The target is the protein component of ribonuclease P from Candidatus Woesebacteria: MTLGRQFTLKKTTEFKEVIKNGKKLNSDSFIFYYLKSADQSNSRFGFIISKKVSNKASLRNRSKRAMSEAVRRIAFTIENPVDCVFVAKSDIIKKYTSDLIHETESIFEKAKLVSK

The starting design is a 93-residue minibinder: SNDVLFYDVPPEALKSKKLFTKALKKAVKEAKSEGKKEIWLSVKEKDVKLAKKLLGELGLSADEGYFNLDDYEKKVLLRLEMHPDLEEKMNNQ

In silico complex, binder last:
Amino acid sequence: MTLGRQFTLKKTTEFKEVIKNGKKLNSDSFIFYYLKSADQSNSRFGFIISKKVSNKASLRNRSKRAMSEAVRRIAFTIENPVDCVFVAKSDIIKKYTSDLIHETESIFEKAKLVSK
Amino acid sequence: SNDVLFYDVPPEALKSKKLFTKALKKAVKEAKSEGKKEIWLSVKEKDVKLAKKLLGELGLSADEGYFNLDDYEKKVLLRLEMHPDLEEKMNNQ
């Protein structure tokens, strides 16, 4: 299951903008880049995973799907539109969607994207 | 973030080792001057093998990164770390 098209970054230039101008936070399974967007009506999300994480495309795709589902389930908690990029780290291949939901909740709180 | 220089590689830079080396030297110089820790080269999927070959001719290797998204653009990242070996290899070109 994937995020709807309106909630995804669609072009590499959009990824570039978030990585260049956004803030960076570390987590166990990913590096989280985020950039608040005054001109967007909703948050948008992108995911990057390298061969260094796994040589097997099936494992990389499973991780992408799990991360996408985690974001889909909790993106509604974000108060103001933000563009986000998750850059996978090697630990992500060991994670279930429930683990990634928890990690993403924690990173949203740390980034102050959600109200307490 | 101030840790990554993201560089979209123009197709013209891939036409020869000379042109690629010139483009990469410029990116390395810029990354160094801005204190970046990595350079991420964005190339079209069809050009990945050529770009990796050109990197290899310079004694470099890069980690491939893949965007998720119904891949609106078919691009791949080639990720390079800024370290003394990279700078030294570029200075020797």

The site spans a target strand, F47 to S50, and nearby helices and loops rich in lysine. The binder's third strand, around positions 63 to 67, runs alongside that strand, with backbone hydrogen bonds from binder E64, Y66 and N68 to target K51, I49 and F47. Binder side chains also cover the target's nonpolar F15, I19 and I48.

All structures and outcomes here come from a prediction model, and real binding may differ. Each round is compared with the parent sequence, the best design up to that point.

## Round 1

What happens with D to E at position 3, L to N at 69 and Y to F at 72?

Predicted binding is greatly improved, and this becomes the parent sequence. All three swaps lie in loops. Binder N69 still rests on target F15, and now also reaches target K10, hydrogen bonding to its backbone. Binder E3 preserves the salt bridge to target K24, while F72 gives up a faint contact with target K10 and K11. The new hydrogen bond may help, but no swap is tested alone.

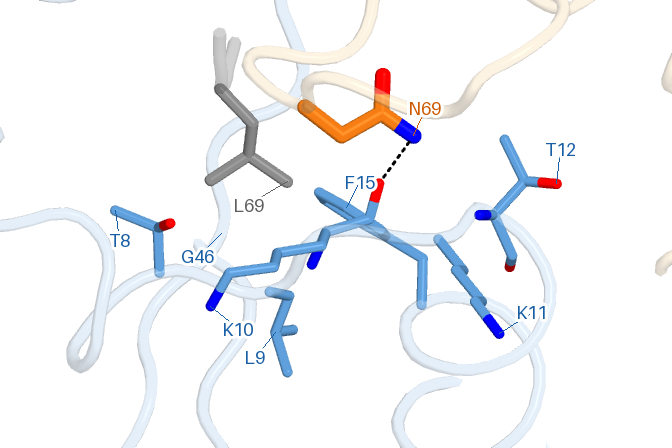
L to N at position 69 near target K10 and F15, with the old side chain gray, the new one orange and target residues blue. Only one of the repeated predictions is pictured each time, with dashes for its possible hydrogen bonds; the description keeps to bonds found in a majority of the models.

## Round 2

How does the design fare with S to D at position 1, E to Y at 3 and F to A at 67?

It comes out far behind in the prediction, with no reliable placement on the target. In the parent sequence, F67 lies against target T12, F15 and I48, a patch alanine is probably too small to cover. Tyrosine also cannot reproduce binder E3's salt bridge with target K24.

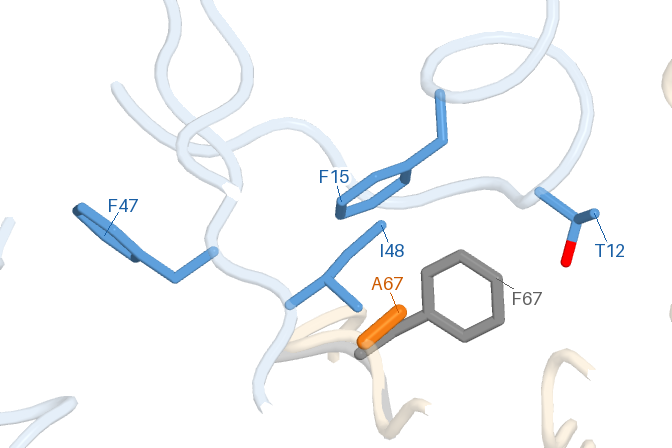
F to A at position 67, beside target T12, F15 and I48.

## Round 3

What follows from F to R at position 6 and N to P at 68?

The calculation strongly disfavors the pair and finds no convincing complex. Binder F6, in the first strand, normally covers target K16 and I19, and arginine puts positive charge near that lysine. Proline has no backbone NH, so it could disrupt the pairing of binder position 68 with target F47.

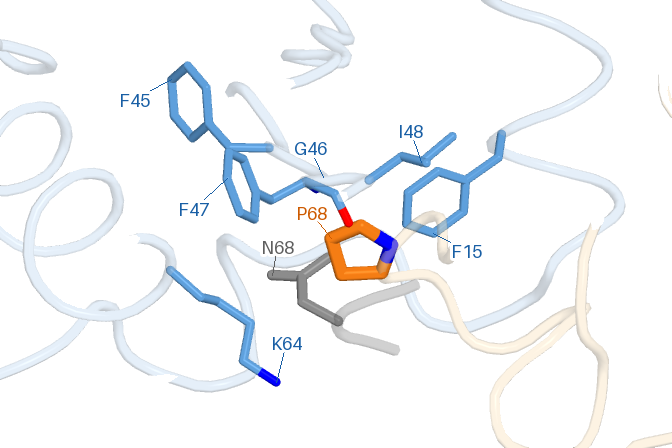
N to P at position 68, laid onto the earlier design's pose near target G46 and F47.

## Round 4

What about F to D at position 67 with D to E at 71?

Predicted affinity decreases sharply, and the binder's position becomes uncertain. Binder D71 sits against target K11, and glutamate retains its charge. The more drastic swap replaces the ring on target F15 and I48 with a carboxylate, which is likely costly to bury.

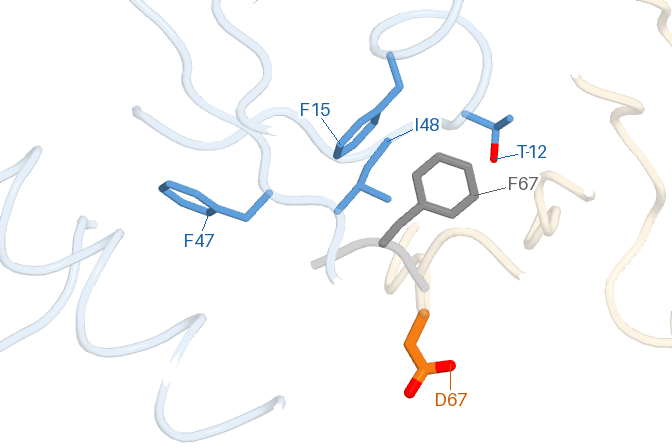
F to D at position 67, next to target T12, F15 and I48.

## Round 5

How do F to M at position 67 and N to T at 68 compare?

They come out ahead in the prediction, and both carry forward. Binder M67 covers target T12, F15 and I48 just as phenylalanine does, so an aromatic ring appears unnecessary. Binder T68 keeps the hydrogen bonds to target F47 and trades contact with target G46 for K64. Binder F6 gains contact with target T12, and N69 shifts its hydrogen bond from target K10 to T12. The credit cannot be divided between the swaps.

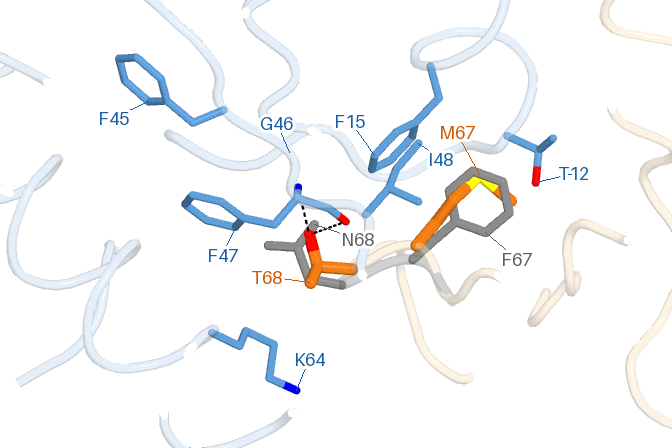
F to M at position 67 and N to T at 68, with target F15, F47, I48 and K64.

## Round 6

What comes of W to F at position 40, M to D at 67 and N to F at 69?

Predicted binding is greatly reduced, leaving no dependable pose. Binder W40, in the second strand, spans target I19, I48 and V87, and a smaller ring may cover less. Aspartate again brings charge to the nonpolar patch, while phenylalanine cannot make binder N69's side-chain hydrogen bonds.

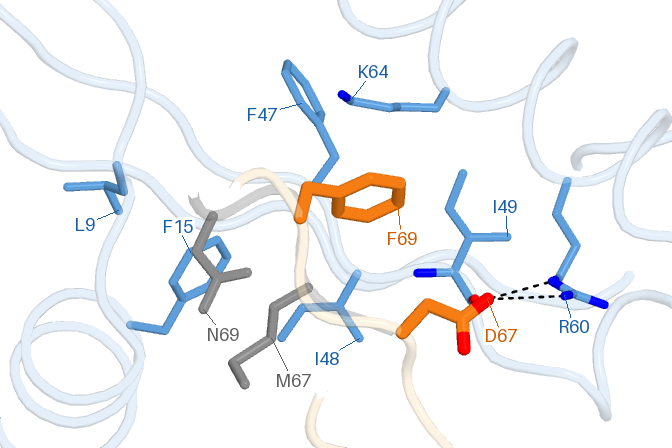
M to D at position 67 and N to F at 69, around target F15, F47 and I48.

## Round 7

What is the effect of D to E at position 8, K to R at 75 and R to Y at 79?

The variant is heavily disfavored by the calculation, which cannot place it confidently. In the parent sequence, D8 has no lasting target contact, K75 leans on target T12, and R79 only grazes target S50 and V87. These light contacts do not explain so large a loss.

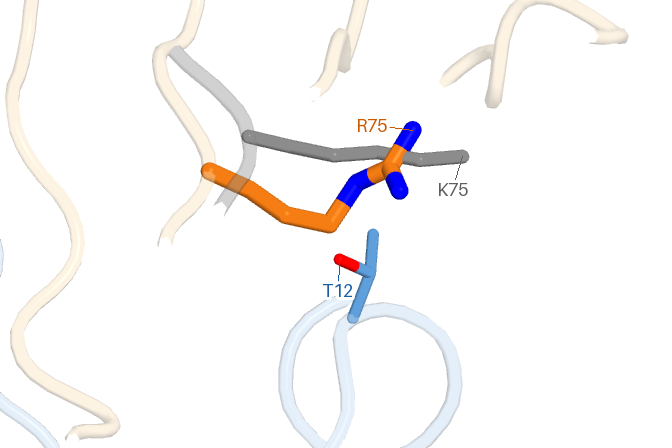
K to R at position 75, beside target T12.

## Round 8

Where do D to N at position 47, Y to D at 66 and T to P at 68 leave the design?

It falls far behind in the prediction, without a settled binding mode. Binder D47 lies in a helix with no regular target contact. Aspartate at 66 removes a ring that rests on target K51 and R60, and proline at 68 again threatens the backbone pairing with target F47. Either could account for the drop.

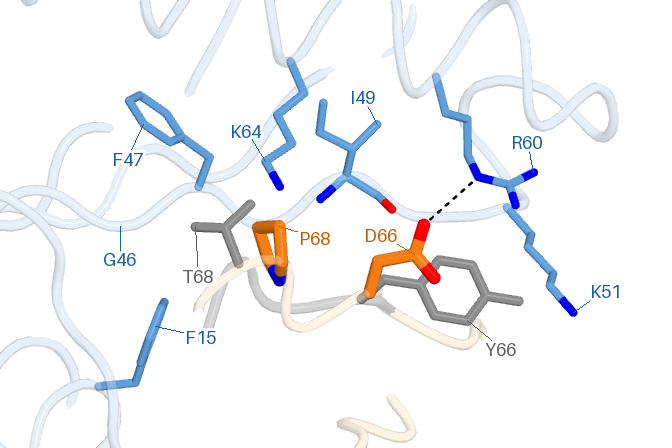
Y to D at position 66 and T to P at 68, with target F47, I49, K51 and R60.

## Round 9

What changes with S to E at position 1 and E to K at 64?

Predicted affinity decreases steeply. Position 1 merely brushes target K24 before and after. Binder K64 keeps the backbone hydrogen bond with target K51, but loses glutamate's salt bridge and packing. Setting lysine beside lysine is the likely cost, despite new contacts from binder F6, D71 and R79.

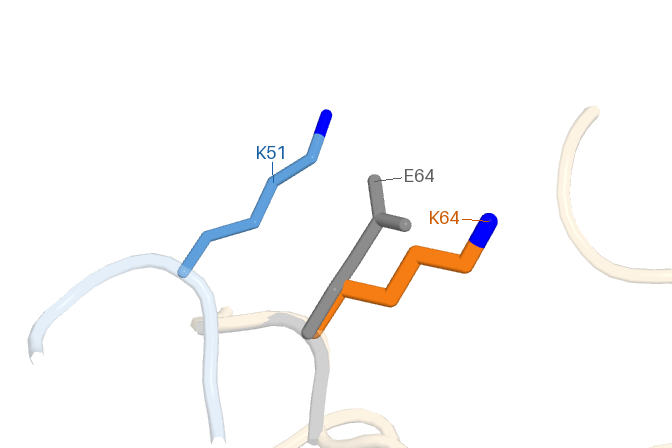
E to K at position 64, beside target K51.

## Round 10

How does E to D at position 64 fare alongside D to A at 70?

The pair is strongly disfavored by the calculation. The shorter binder D64 loses its contacts with target K51, making a backbone hydrogen bond to target S50 instead, and binder Y66 comes off target R60. Alanine at 70 gives up a salt bridge with target R5 and a backbone hydrogen bond with target K10. Both the reach and the charge of these acids may matter.

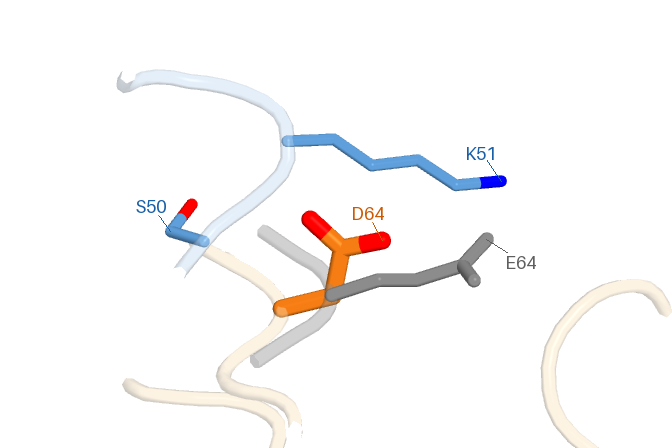
E to D at position 64, near target S50 and K51.

## Round 11

What happens with D to E at position 8 and M to K at 67?

Predicted binding drops a long way, and no trustworthy pose emerges. Binder D8 has no persistent target contact, so suspicion falls on position 67. Lysine is long and flexible like methionine, but its charged tip probably suits target F15 and I48 poorly.

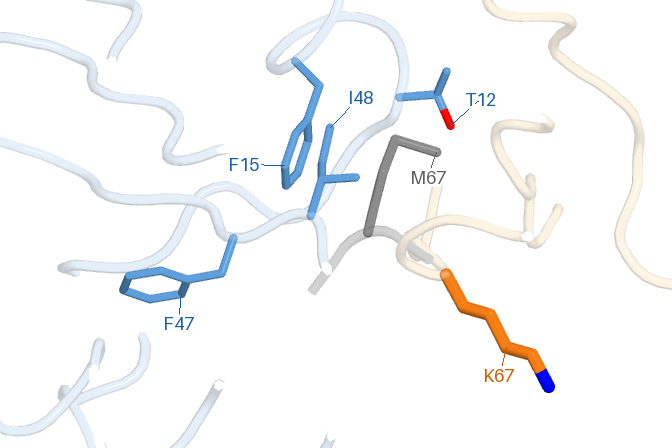
M to K at position 67, facing target T12, F15 and I48.

## Round 12

What about F to Q at position 6, E to N at 64 and T to F at 68?

The prediction puts this variant far behind and leaves its docking unresolved. Glutamine removes the binder ring lying on target T12 and K16, and asparagine removes the charge paired with target K51. Phenylalanine at 68 may also crowd the strand pairing at target F47.

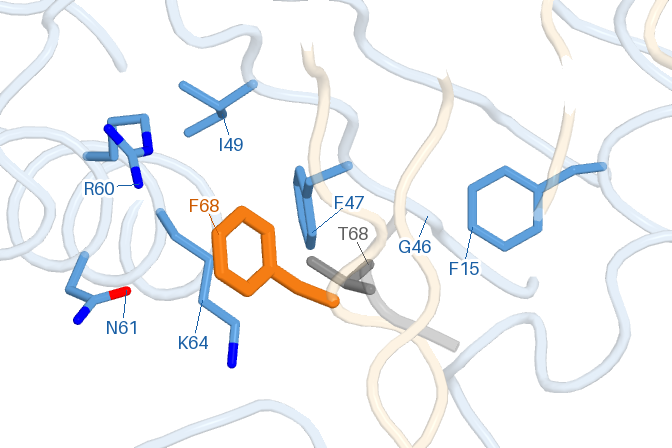
T to F at position 68, near target F47, R60 and K64.

## Round 13

How does the binder respond to Y to W at position 66 and L to V at 77?

Its predicted affinity decreases greatly. Binder W66 keeps the backbone bond to target I49, but settles against that residue instead of target K51 and R60. The shorter V77, in the binder's fourth strand, no longer reaches target I48. Contacts shift elsewhere too, with binder W40 trading target V87 for Y33. Both swaps preserve chemical character, suggesting that shape matters here.

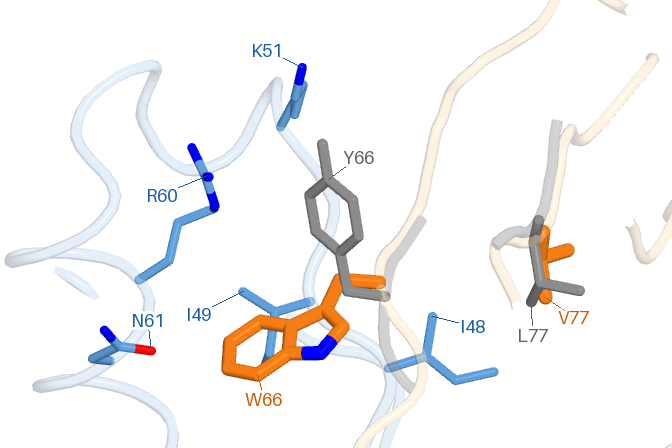
Y to W at position 66 and L to V at 77, with target I48, I49, K51 and R60.

## Round 14

What follows from W to F at position 40 and E to Q at 64?

Predicted binding is much reduced, with no credible arrangement of the complex. Glutamine matches glutamate's length but cannot form a salt bridge with target K51. Phenylalanine shrinks the binder ring covering target I19, I48 and V87. Either swap, or both, may be responsible.

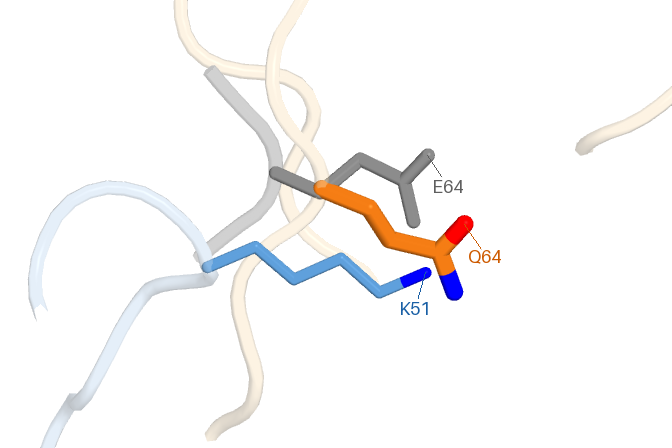
E to Q at position 64, next to target K51.

## Round 15

What comes of S to Y at position 42, N to E at 69 and R to Y at 79?

The calculation disfavors them by a wide margin and yields no firm pose. Binder S42 and R79 contact the target only faintly, and tyrosines there might crowd the interface. Glutamate at 69 brings charge next to target F15, which could outweigh any attraction to target K10.

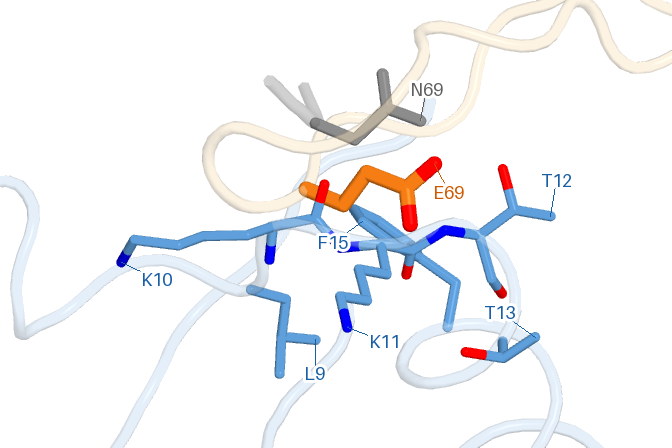
N to E at position 69, laid onto the earlier design's pose near target K10, T12 and F15.

## Round 16

How do G to M at position 65 and N to L at 69 fare?

Predicted binding is improved, and this becomes the parent sequence. Where glycine scarcely meets the target strand, binder M65 lies against target I48 and S50. Binder L69 covers target K10, K11 and F15, while binder E73 now supplies a hydrogen bond to target T12. The added packing plausibly outweighs several losses, including binder E64's salt bridge. Since leucine is the starting residue, asparagine at 69 appears dispensable.

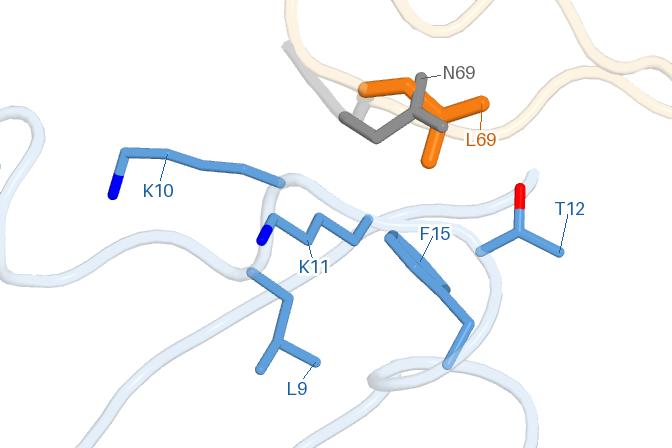
N to L at position 69, among target K10, K11 and F15.

## Round 17

What is the result of M to D at position 67 and T to I at 68?

The variant comes out far behind in the prediction. Binder D67 leaves target F15 and only skims I48. Binder I68 loses the hydrogen bonds to target F47 and has no stable contact, while binder W40 and L69 lose some packing. Charge at 67 and the missing hydroxyl at 68 may together loosen the interface's center.

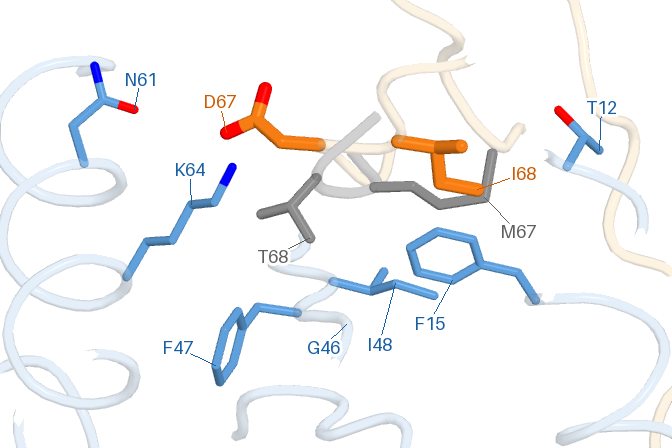
M to D at position 67 and T to I at 68, near target F15, F47 and I48.

## The resulting design

The best design overall comes from round 16: SNEVLFYDVPPEALKSKKLFTKALKKAVKEAKSEGKKEIWLSVKEKDVKLAKKLLGELGLSADEMYMTLDDFEKKVLLRLEMHPDLEEKMNNQ

It carries D to E at position 3, G to M at 65, F to M at 67, N to T at 68 and Y to F at 72. The calculation strongly favors it over the start and models its interface confidently.

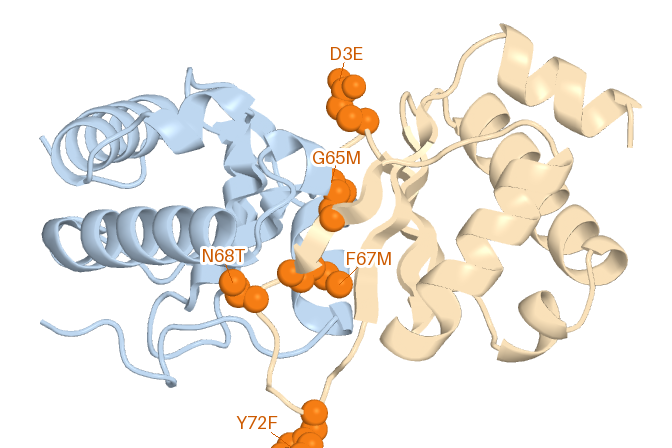
The whole final complex, with the target pale blue, the binder pale orange and side chains that differ from the start as orange spheres.

## What this target wants

The predictions favor a binder strand whose backbone pairs with target F47, I49 and K51 through positions 68, 66 and 64. They favor nonpolar cover for target F15, I19 and I48, supplied by methionines at 65 and 67, W40, F6 and L77. Binder position 68 suits a small polar residue such as threonine, and 69 accepts leucine or asparagine.

Toward the basic edges, the favored binder has E64 beside target K51, Y66 against target K51 and R60, and D70 paired with target R5.

The predictions argue against charge or alanine at binder position 67, proline or large nonpolar residues at 68, replacing E64 or Y66, and shrinking W40 or L77. Because swaps always come in groups, these preferences are inferences, best supported where a pattern recurs, as at positions 64, 67 and 68.